# Designing a nanobody against BAZO_04955

The target is the UPF0346 protein BAZO_04955, from Bacillales.

Target sequence: MKKPFYQFVLKFRTTKKGDILGQFAEEVYKDHSFPKYSSDYHEISSYLELNDTALHSVSIFDQVWEMYEQEVIGL

Starting nanobody, numbered sequentially like the target: QVQLQESGGGSVQPGGSLTLSCAASGYTESIALVGWFRQAPGKENEGVAAINPSGSFTTYADSVKGRFTISRDNAKDTVYLRMNSLKPEDTAIYYCASTSPNSRGPSRWGYWGQGTQVTVSS

In silico complex, binder last:
């Protein structure tokens, strides 16, 4: 089973202050409604678009998603 | 390749209900998501709700949570938006849209219907 995106993102929470990836990860962690079991780009992208999270810009999400794909595919 | 047609719009009083339909035709097997969007006069287009092909994933804008329900009937290739407790702020043209299979980013909503008007006024 493919690792959920939420689980992948949590590792960035230990990143230092002022880290855009760390801020994204914290907002994801704090978002009680985040689709925690999804590994589908369109589901998560649509969730972020519709839930109006100012810190979850499309650019940042797409960068983190590329990192997620490289880790998952590399397995 | 994919054609989308909305129906079910109309005028209702505040507190009322409407159900919109989005019928899909063409290469519907290629659709990853169907979403509802709306545009009020003088405002930017905003997302309302989205659903995946199986119906196992749904998501909603905060402004409609608890009032709107998205669903689908795959035998009819139709997605529904049930709108309850309607407010004047919900007045808009409602569009259904679908994603292209390999598109990413903000422009991934590649197929759009013509729109259906919803008006909520006393």
């Amino acid at each position: 089973m493919k690792k959920p995106f939420y689980q992948f993102v949590l590792k960035f929470r230990t990143t230092k202050k002022g880290d855009i990836l760390g801020q994204f990860a914290e907002e994801v962690y704090k978002d009680h409604s985040f689709p925690k079991y999804s590994s589908d780009y369109h589901e998560i992208s649509s969730y972020l678009e519709l839930n109006d999270t100012a810190l979850h810009s499309v650019s940042i999400f797409d960068q983190v998603w590329e990192m997620y794909e490289q880790e998952v595919i590399g397995l | 390749q994919v054609q989308l047609q909305e129906s079910g719009g109309g005028s209702v009083q505040p507190g009322g209900s409407l159900t919109l339909s989005c019928a899909a035709s063409g290469y519907t097997e290629s659709i990853a998501l169907v979403g509802w969007f709306r545009q009020a006069p003088g405002k930017e287009n905003e997302g309302v709700a989205a659903i995946n092909p199986s119906g196992s994933f749904t998501t909603y804008a905060d402004s409609v949570k608890g009032r709107f329900t998205i669903s689908r009937d795959n035998a009819k290739d139709t997605v529904y938006l049930r709108m309850n407790s309607l407010k004047p702020e919900d007045t808009a043209i409602y569009y259904c849209a679908s994603t292209s299979p390999n598109s990413r980013g903000p422009s991934r909503w590649g197929y759009w219907g013509q729109g259906t008007q919803v008006t909520v006024s006393s």

All structures and binding outcomes here are computational estimates, and none has been measured.

## Positions across the three binding loops

Would you expect Phe57Leu, in CDR2, to loosen the binder's hold on the target? Yes, the predicted hold loosens. Neither design docks convincingly, so contacts cannot explain the difference. The starting nanobody remains the running best.

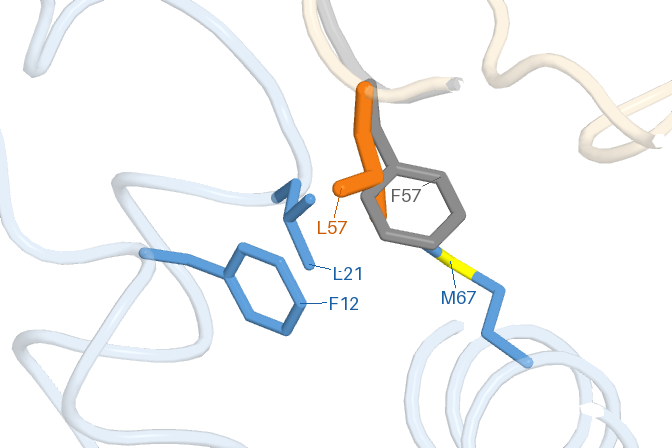
Phe57Leu with target Phe12, Leu21 and Met67, the old binder overlaid on the new pose (old side chain gray, new orange, target blue). Each close-up shows one of several predicted models, with close polar atoms joined by dashes; some don't hold up in repeat predictions, and the text doesn't count them.

What is the binding outcome of Leu33Met in CDR1 with Pro106Arg in CDR3? A large predicted improvement, making this the running best. A credible complex emerges, in which Met33 rests against target His42 and Glu43, while Arg106 grazes target Val58 and Ser59. Flexible methionine may fit where branched leucine cannot, and arginine may suit this acidic surface, but neither replacement is tested alone.

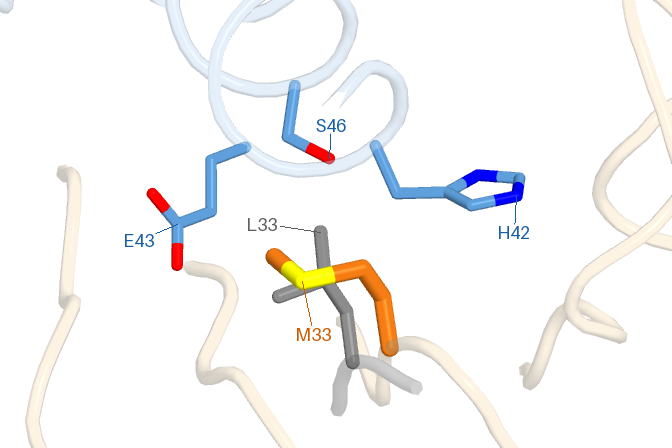
Leu33Met with target His42, Glu43 and Ser46.

Does the mutant with Ala50Val, Phe57Asp, Arg104Lys and Gly105Pro gain or lose affinity? It loses much predicted affinity and has no reliable placement. In the running best, Ala50 brushes target Ser46 and Leu50, Phe57 lies against Pro35 and Glu43, Arg104 meets Tyr41 and forms a salt bridge with Glu69, and Gly105's backbone hydrogen-bonds to Tyr41. Proline could distort that backbone, one of several possible causes.

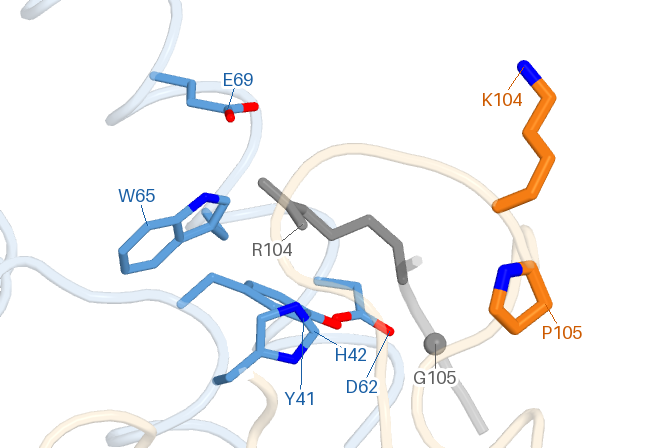
Arg104Lys and Gly105Pro on the earlier pose, with target Tyr41, His42, Asp62, Trp65 and Glu69.

Would Pro101Ala, in CDR3, be worth keeping? Not especially; predicted binding barely changes, so proline stays. Both residues hydrogen-bond to target His42 through the backbone, suggesting that the ring is dispensable. Elsewhere, binder Arg108 loses its packing against target Ser45.

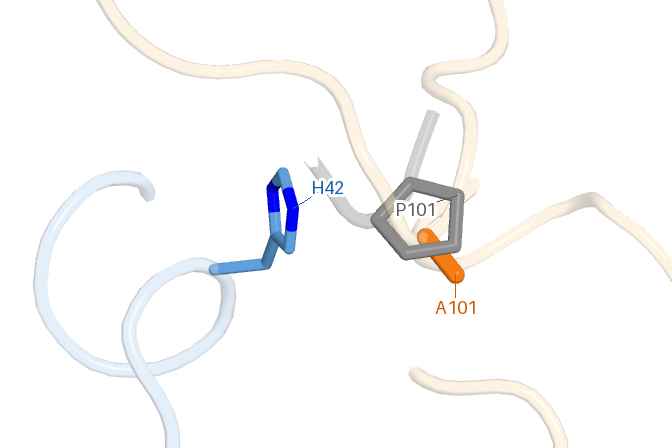
Pro101Ala with target His42.

Should Phe57Ile loosen the binder's hold? Yes, the predicted hold loosens greatly, and the docking becomes uncertain. Isoleucine is also hydrophobic, so the inference is that shape matters: phenylalanine's flat ring probably covers target Pro35 and Glu43 better than a branched chain does.

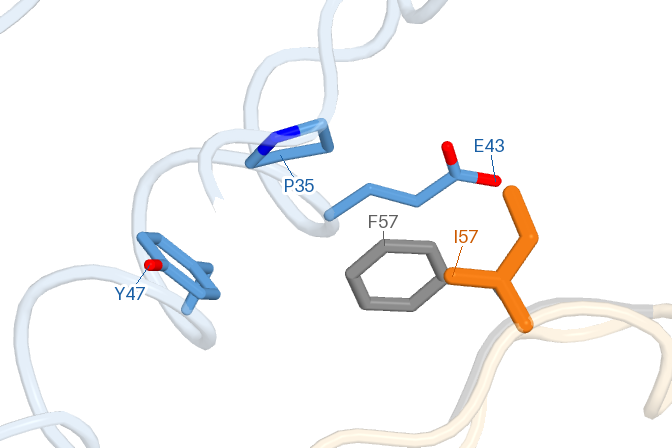
Phe57Ile on the earlier pose, with target Pro35, Glu43 and Tyr47.

How does binding respond to Ala32Phe with Arg104Lys? With a large predicted reduction and no dependable complex. Ala32 sits against target His42, where a bulky ring may not fit. Lysine keeps Arg104's charge but lacks the broad, flat tip that may help it engage target Tyr41 and Glu69. Either replacement could be responsible.

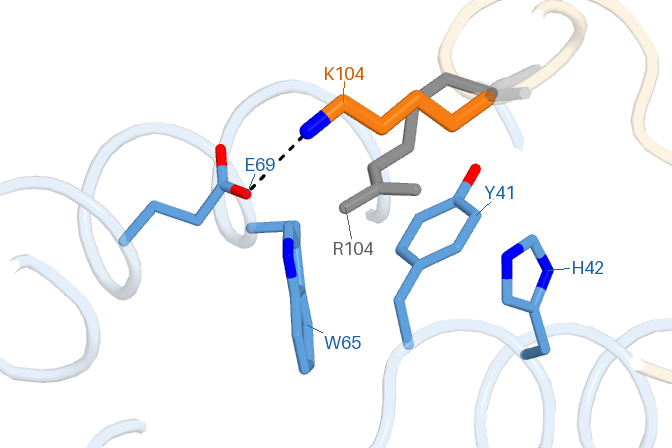
Arg104Lys with target Tyr41, His42, Trp65 and Glu69.

## The CDR2 and CDR3 loops together

Is affinity gained or lost with Asn52Arg, Phe57Arg, Thr99Tyr and Ser100His? Predicted affinity falls steeply, leaving the binder without a settled position. Before the replacements, Asn52 hydrogen-bonds to target Glu43, Thr99 skims target His42, and Ser100's backbone bonds to that histidine. Arginines might seem suited to Glu43, but the added bulk may crowd both loops.

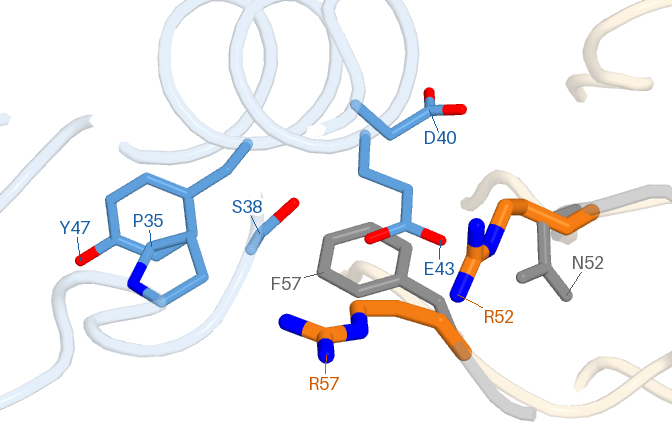
Phe57Arg and Asn52Arg on the earlier pose, with target Pro35, Ser38, Asp40, Glu43 and Tyr47.

If Asn52Glu, Phe57Tyr, Ser103Val and Arg108Tyr were adopted, would they be worth keeping? No, predicted binding declines sharply and no clear arrangement emerges. Arg108 ordinarily hydrogen-bonds to target His42, Ser45 and Ser46 and forms a salt bridge with Glu49, a network tyrosine is unlikely to reproduce. Glu52 could also repel target Glu43, so the conservative Phe57Tyr cannot be judged separately.

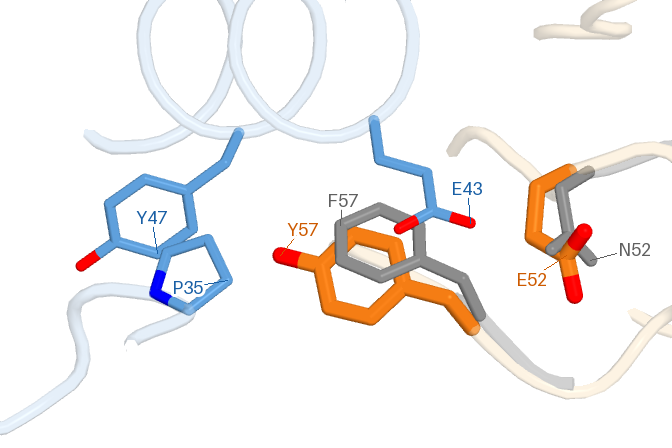
Phe57Tyr and Asn52Glu on the earlier pose, with target Pro35, Glu43 and Tyr47.

Would you expect Phe57Leu, Ser103Asp, Gly105Glu and Arg108Tyr to loosen the hold? Yes, greatly, according to a prediction that offers no trustworthy docking. Ser103 and Gly105 bond through their backbones to target His42 and Tyr41, respectively. Adding acids there while removing Arg108 plausibly sets the loop against the target's negative charge.

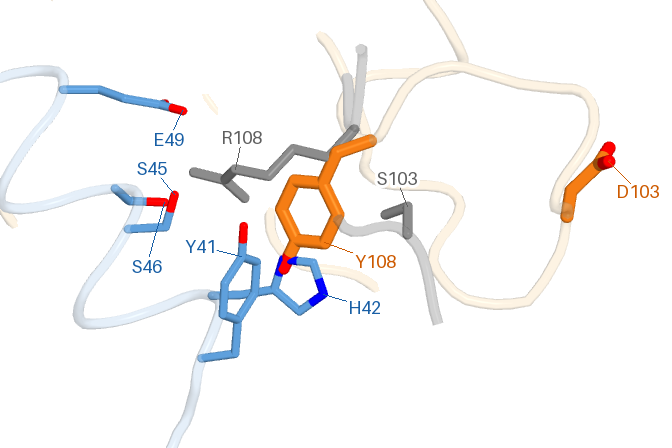
Arg108Tyr and Ser103Asp on the earlier pose, with target Tyr41, His42, Ser45, Ser46 and Glu49.

## Positions around target His42, Glu43 and Glu49

What is the binding outcome of Met33Gln with Ser103Thr? A large predicted reduction, with the binder's placement in doubt. Glutamine resembles methionine in length, but its polar amide may sit poorly against target His42 and Glu43. Threonine's branch could disturb the backbone bond from position 103 to His42. The effects cannot be separated.

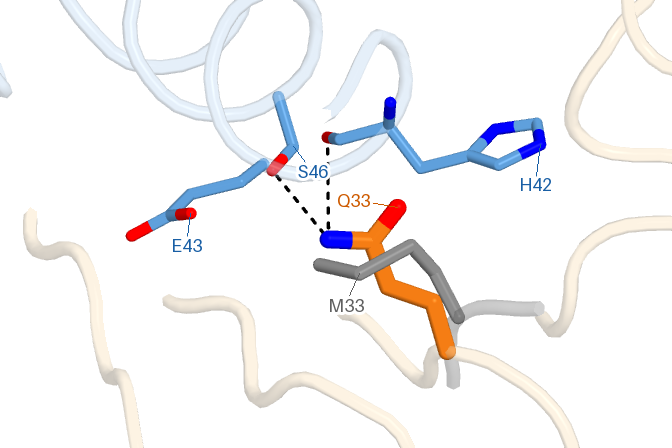
Met33Gln with target His42, Glu43 and Ser46.

Does combining Thr59Ser, Thr99Val, Ser100Asp and Arg108Tyr raise or lower affinity? It lowers predicted affinity greatly and yields no convincing complex. Thr59 nestles against target Ser46 and Tyr47 and hydrogen-bonds to Asn51; serine keeps the hydroxyl but gives up a methyl group. Arg108's salt bridge is also removed, so no single replacement can be blamed.

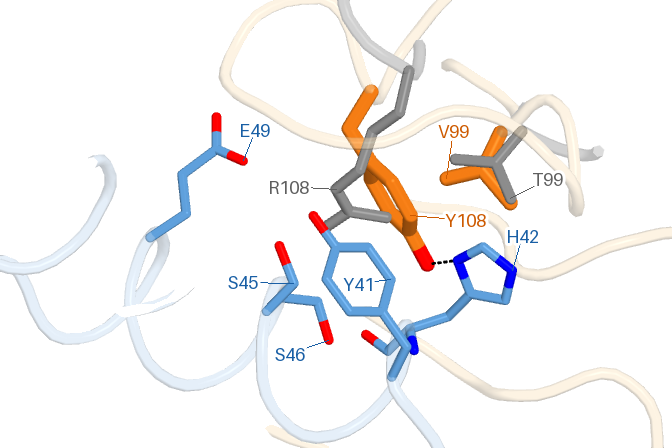
Arg108Tyr and Thr99Val with target Tyr41, His42, Ser45, Ser46 and Glu49.

Would Trp109Ala be worth adopting? No, predicted binding declines greatly. Tryptophan hydrogen-bonds to target Glu49, whereas alanine makes no lasting target contact. A new contact between binder Thr59 and target Leu50 does not compensate. This lone replacement suggests that the indole matters, through its hydrogen bond, its bulk or both.

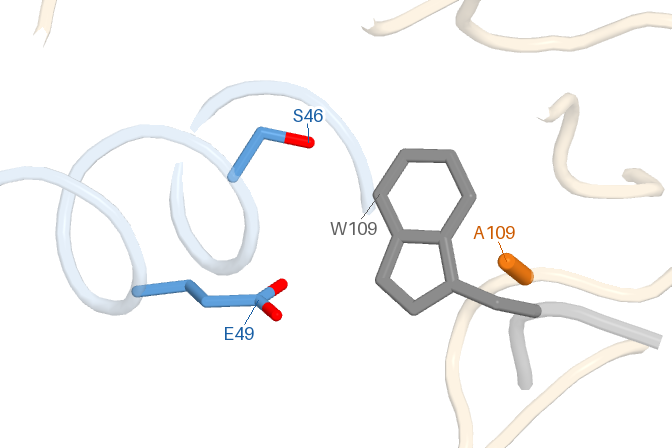
Trp109Ala with target Ser46 and Glu49.

Might Phe57Trp with Arg108Gly loosen the hold? Yes, the predicted hold is far looser and the docking unresolved. Tryptophan stays aromatic but may be too large beside target Pro35, while glycine removes the entire side chain that reaches target Ser45, Ser46 and Glu49.

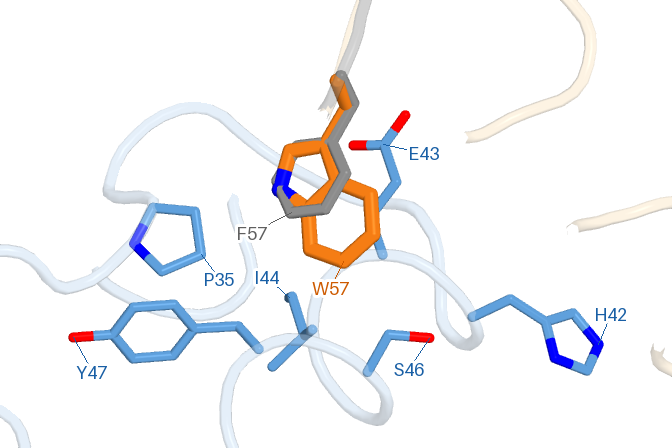
Phe57Trp on the earlier pose, with target Pro35, His42, Glu43, Ile44, Ser46 and Tyr47.

What do Phe57Asp and Ser103Thr do to binding? They bring a large predicted reduction, without a credible binding position. Aspartate trades a ring resting on target Glu43 for a like charge, a plausible source of repulsion, although threonine may contribute too.

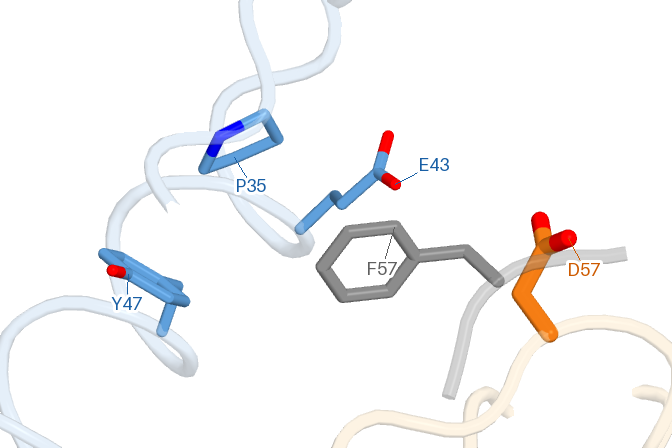
Phe57Asp with target Pro35, Glu43 and Tyr47.

Does the Asn52Tyr and Arg108Ser mutant gain or lose affinity? It loses heavily in the prediction and cannot be placed reliably. Both new residues can form hydrogen bonds, but reach probably matters: tyrosine may overshoot target Glu43, and serine is short and uncharged where arginine paired with target Glu49.

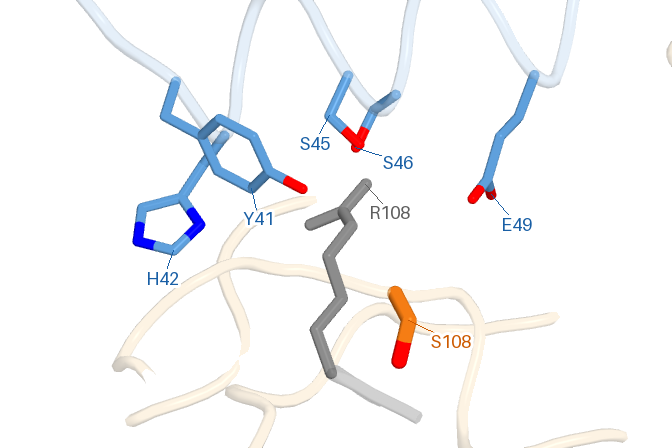
Arg108Ser with target Tyr41, His42, Ser45, Ser46 and Glu49.

Would Met33Leu with Arg106Tyr be worth keeping? No, predicted binding declines sharply and the complex loses definition. Restoring leucine may spoil the fit against target His42 and Glu43, but the charge near target Val58 disappears too. Which of the two positions matters more remains open.

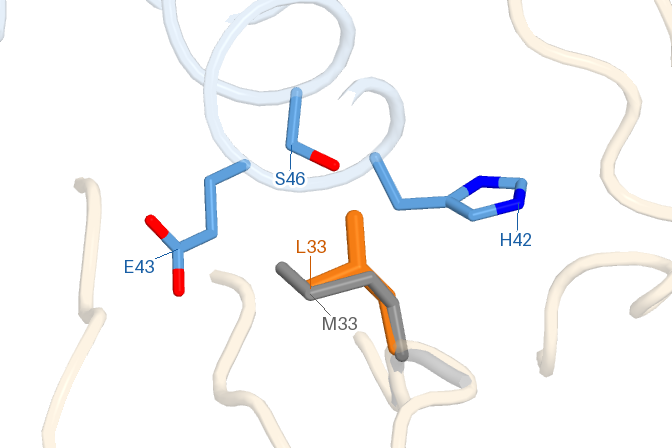
Met33Leu on the earlier pose, with target His42, Glu43 and Ser46.

Would you expect Asn52Phe, Arg104His, Arg108Met and Trp109Asn to loosen the hold? Yes, the predicted loosening is large, and no firm docking is found. Together they replace the binder's partners for target Glu43, Glu69 and Glu49, probably leaving this acidic surface poorly matched.

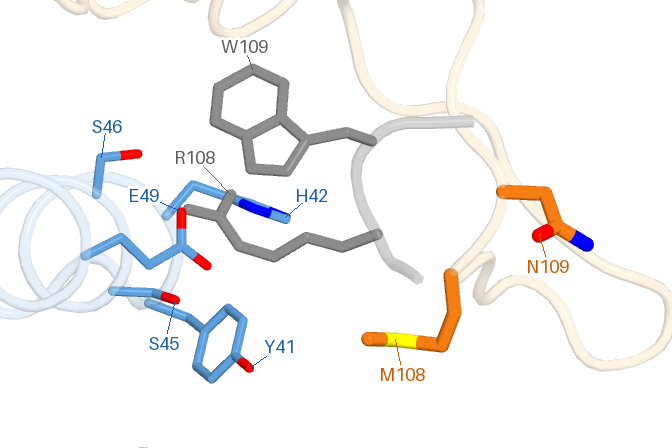
Arg108Met and Trp109Asn on the earlier pose, with target Tyr41, His42, Ser45, Ser46 and Glu49.

## CDR3 beside target His42

What is the binding outcome of Pro101Lys? A predicted improvement, and this mutant becomes the running best. The backbone bond to target His42 persists, and binder Arg104 gains a hydrogen bond to the same histidine. Since alanine made little difference, removing proline seems insufficient. Lysine may help through charge or loop positioning, though it forms no salt bridge itself.

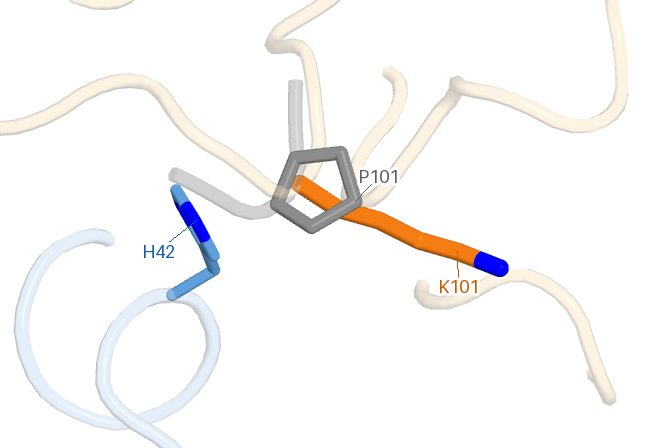
Pro101Lys with target His42.

Is affinity gained or lost with Val34Thr, Thr99Val, Ser100Asn and Ser103Ala? Predicted affinity rises, and all four replacements are carried forward. Val99 sits against target His42 more fully than threonine did, and Ala103 preserves its backbone bond to that residue. Asn100 only brushes His42, giving up serine's backbone bond, while position 34 makes no persistent target contact before or after. Closer nonpolar packing may explain the gain, but no replacement is isolated.

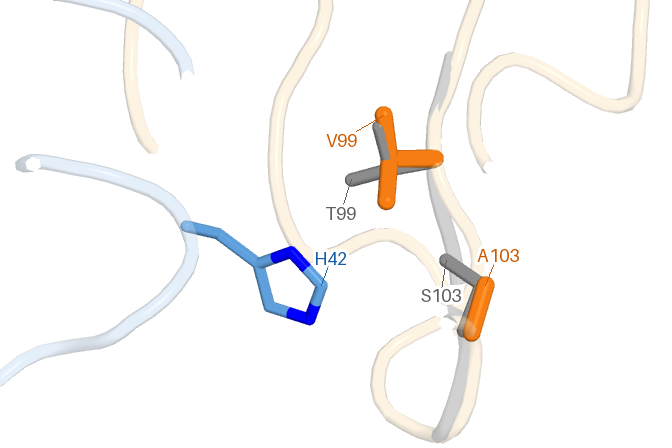
Ser103Ala and Thr99Val with target His42.

## The whole interface

This last mutant is the best overall, carrying Leu33Met, Val34Thr, Thr99Val, Ser100Asn, Pro101Lys, Ser103Ala and Pro106Arg. It is predicted to bind far better than the start, with moderate confidence in the modelled interface.

Final sequence: QVQLQESGGGSVQPGGSLTLSCAASGYTESIAMTGWFRQAPGKENEGVAAINPSGSFTTYADSVKGRFTISRDNAKDTVYLRMNSLKPEDTAIYYCASVNKNARGRSRWGYWGQGTQVTVSS

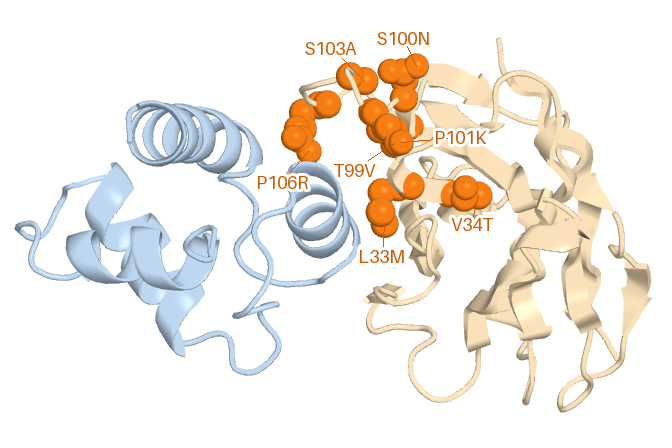
The final complex, with the target pale blue, the binder pale orange and side chains that differ from the start as orange spheres.

The predictions favor a close fit around target His42, using compact or flexible nonpolar side chains at binder Ala32, Met33 and Val99. The backbones of Lys101 and Ala103 bond to that histidine, and Gly105's bonds to target Tyr41. Position 101 does best with lysine among the residues tried.

They also favor long, basic side chains in CDR3. In the final model, Arg106 forms salt bridges with target Glu49 and Asp62 and hydrogen bonds with Tyr41 and Ser45. Arg108 engages target His42, Ser45, Ser46 and Glu49, with Trp109 also bonding to Glu49. Arg104 contacts target Tyr41 and His42, although its earlier salt bridge to Glu69 is absent.

Alongside, the models favor Phe57's flat ring against target Pro35 and Glu43, and a short amide at Asn52 to bond with Glu43. Binder Thr59 and framework Lys65 supply hydrogen bonds to target Asn51.

The clearest predicted things to avoid are isoleucine at binder position 57 and alanine at 109, each tested alone. Combined replacements also argue, less directly, against removing the CDR3 arginines, adding acids at the interface or crowding target His42 with bulky side chains.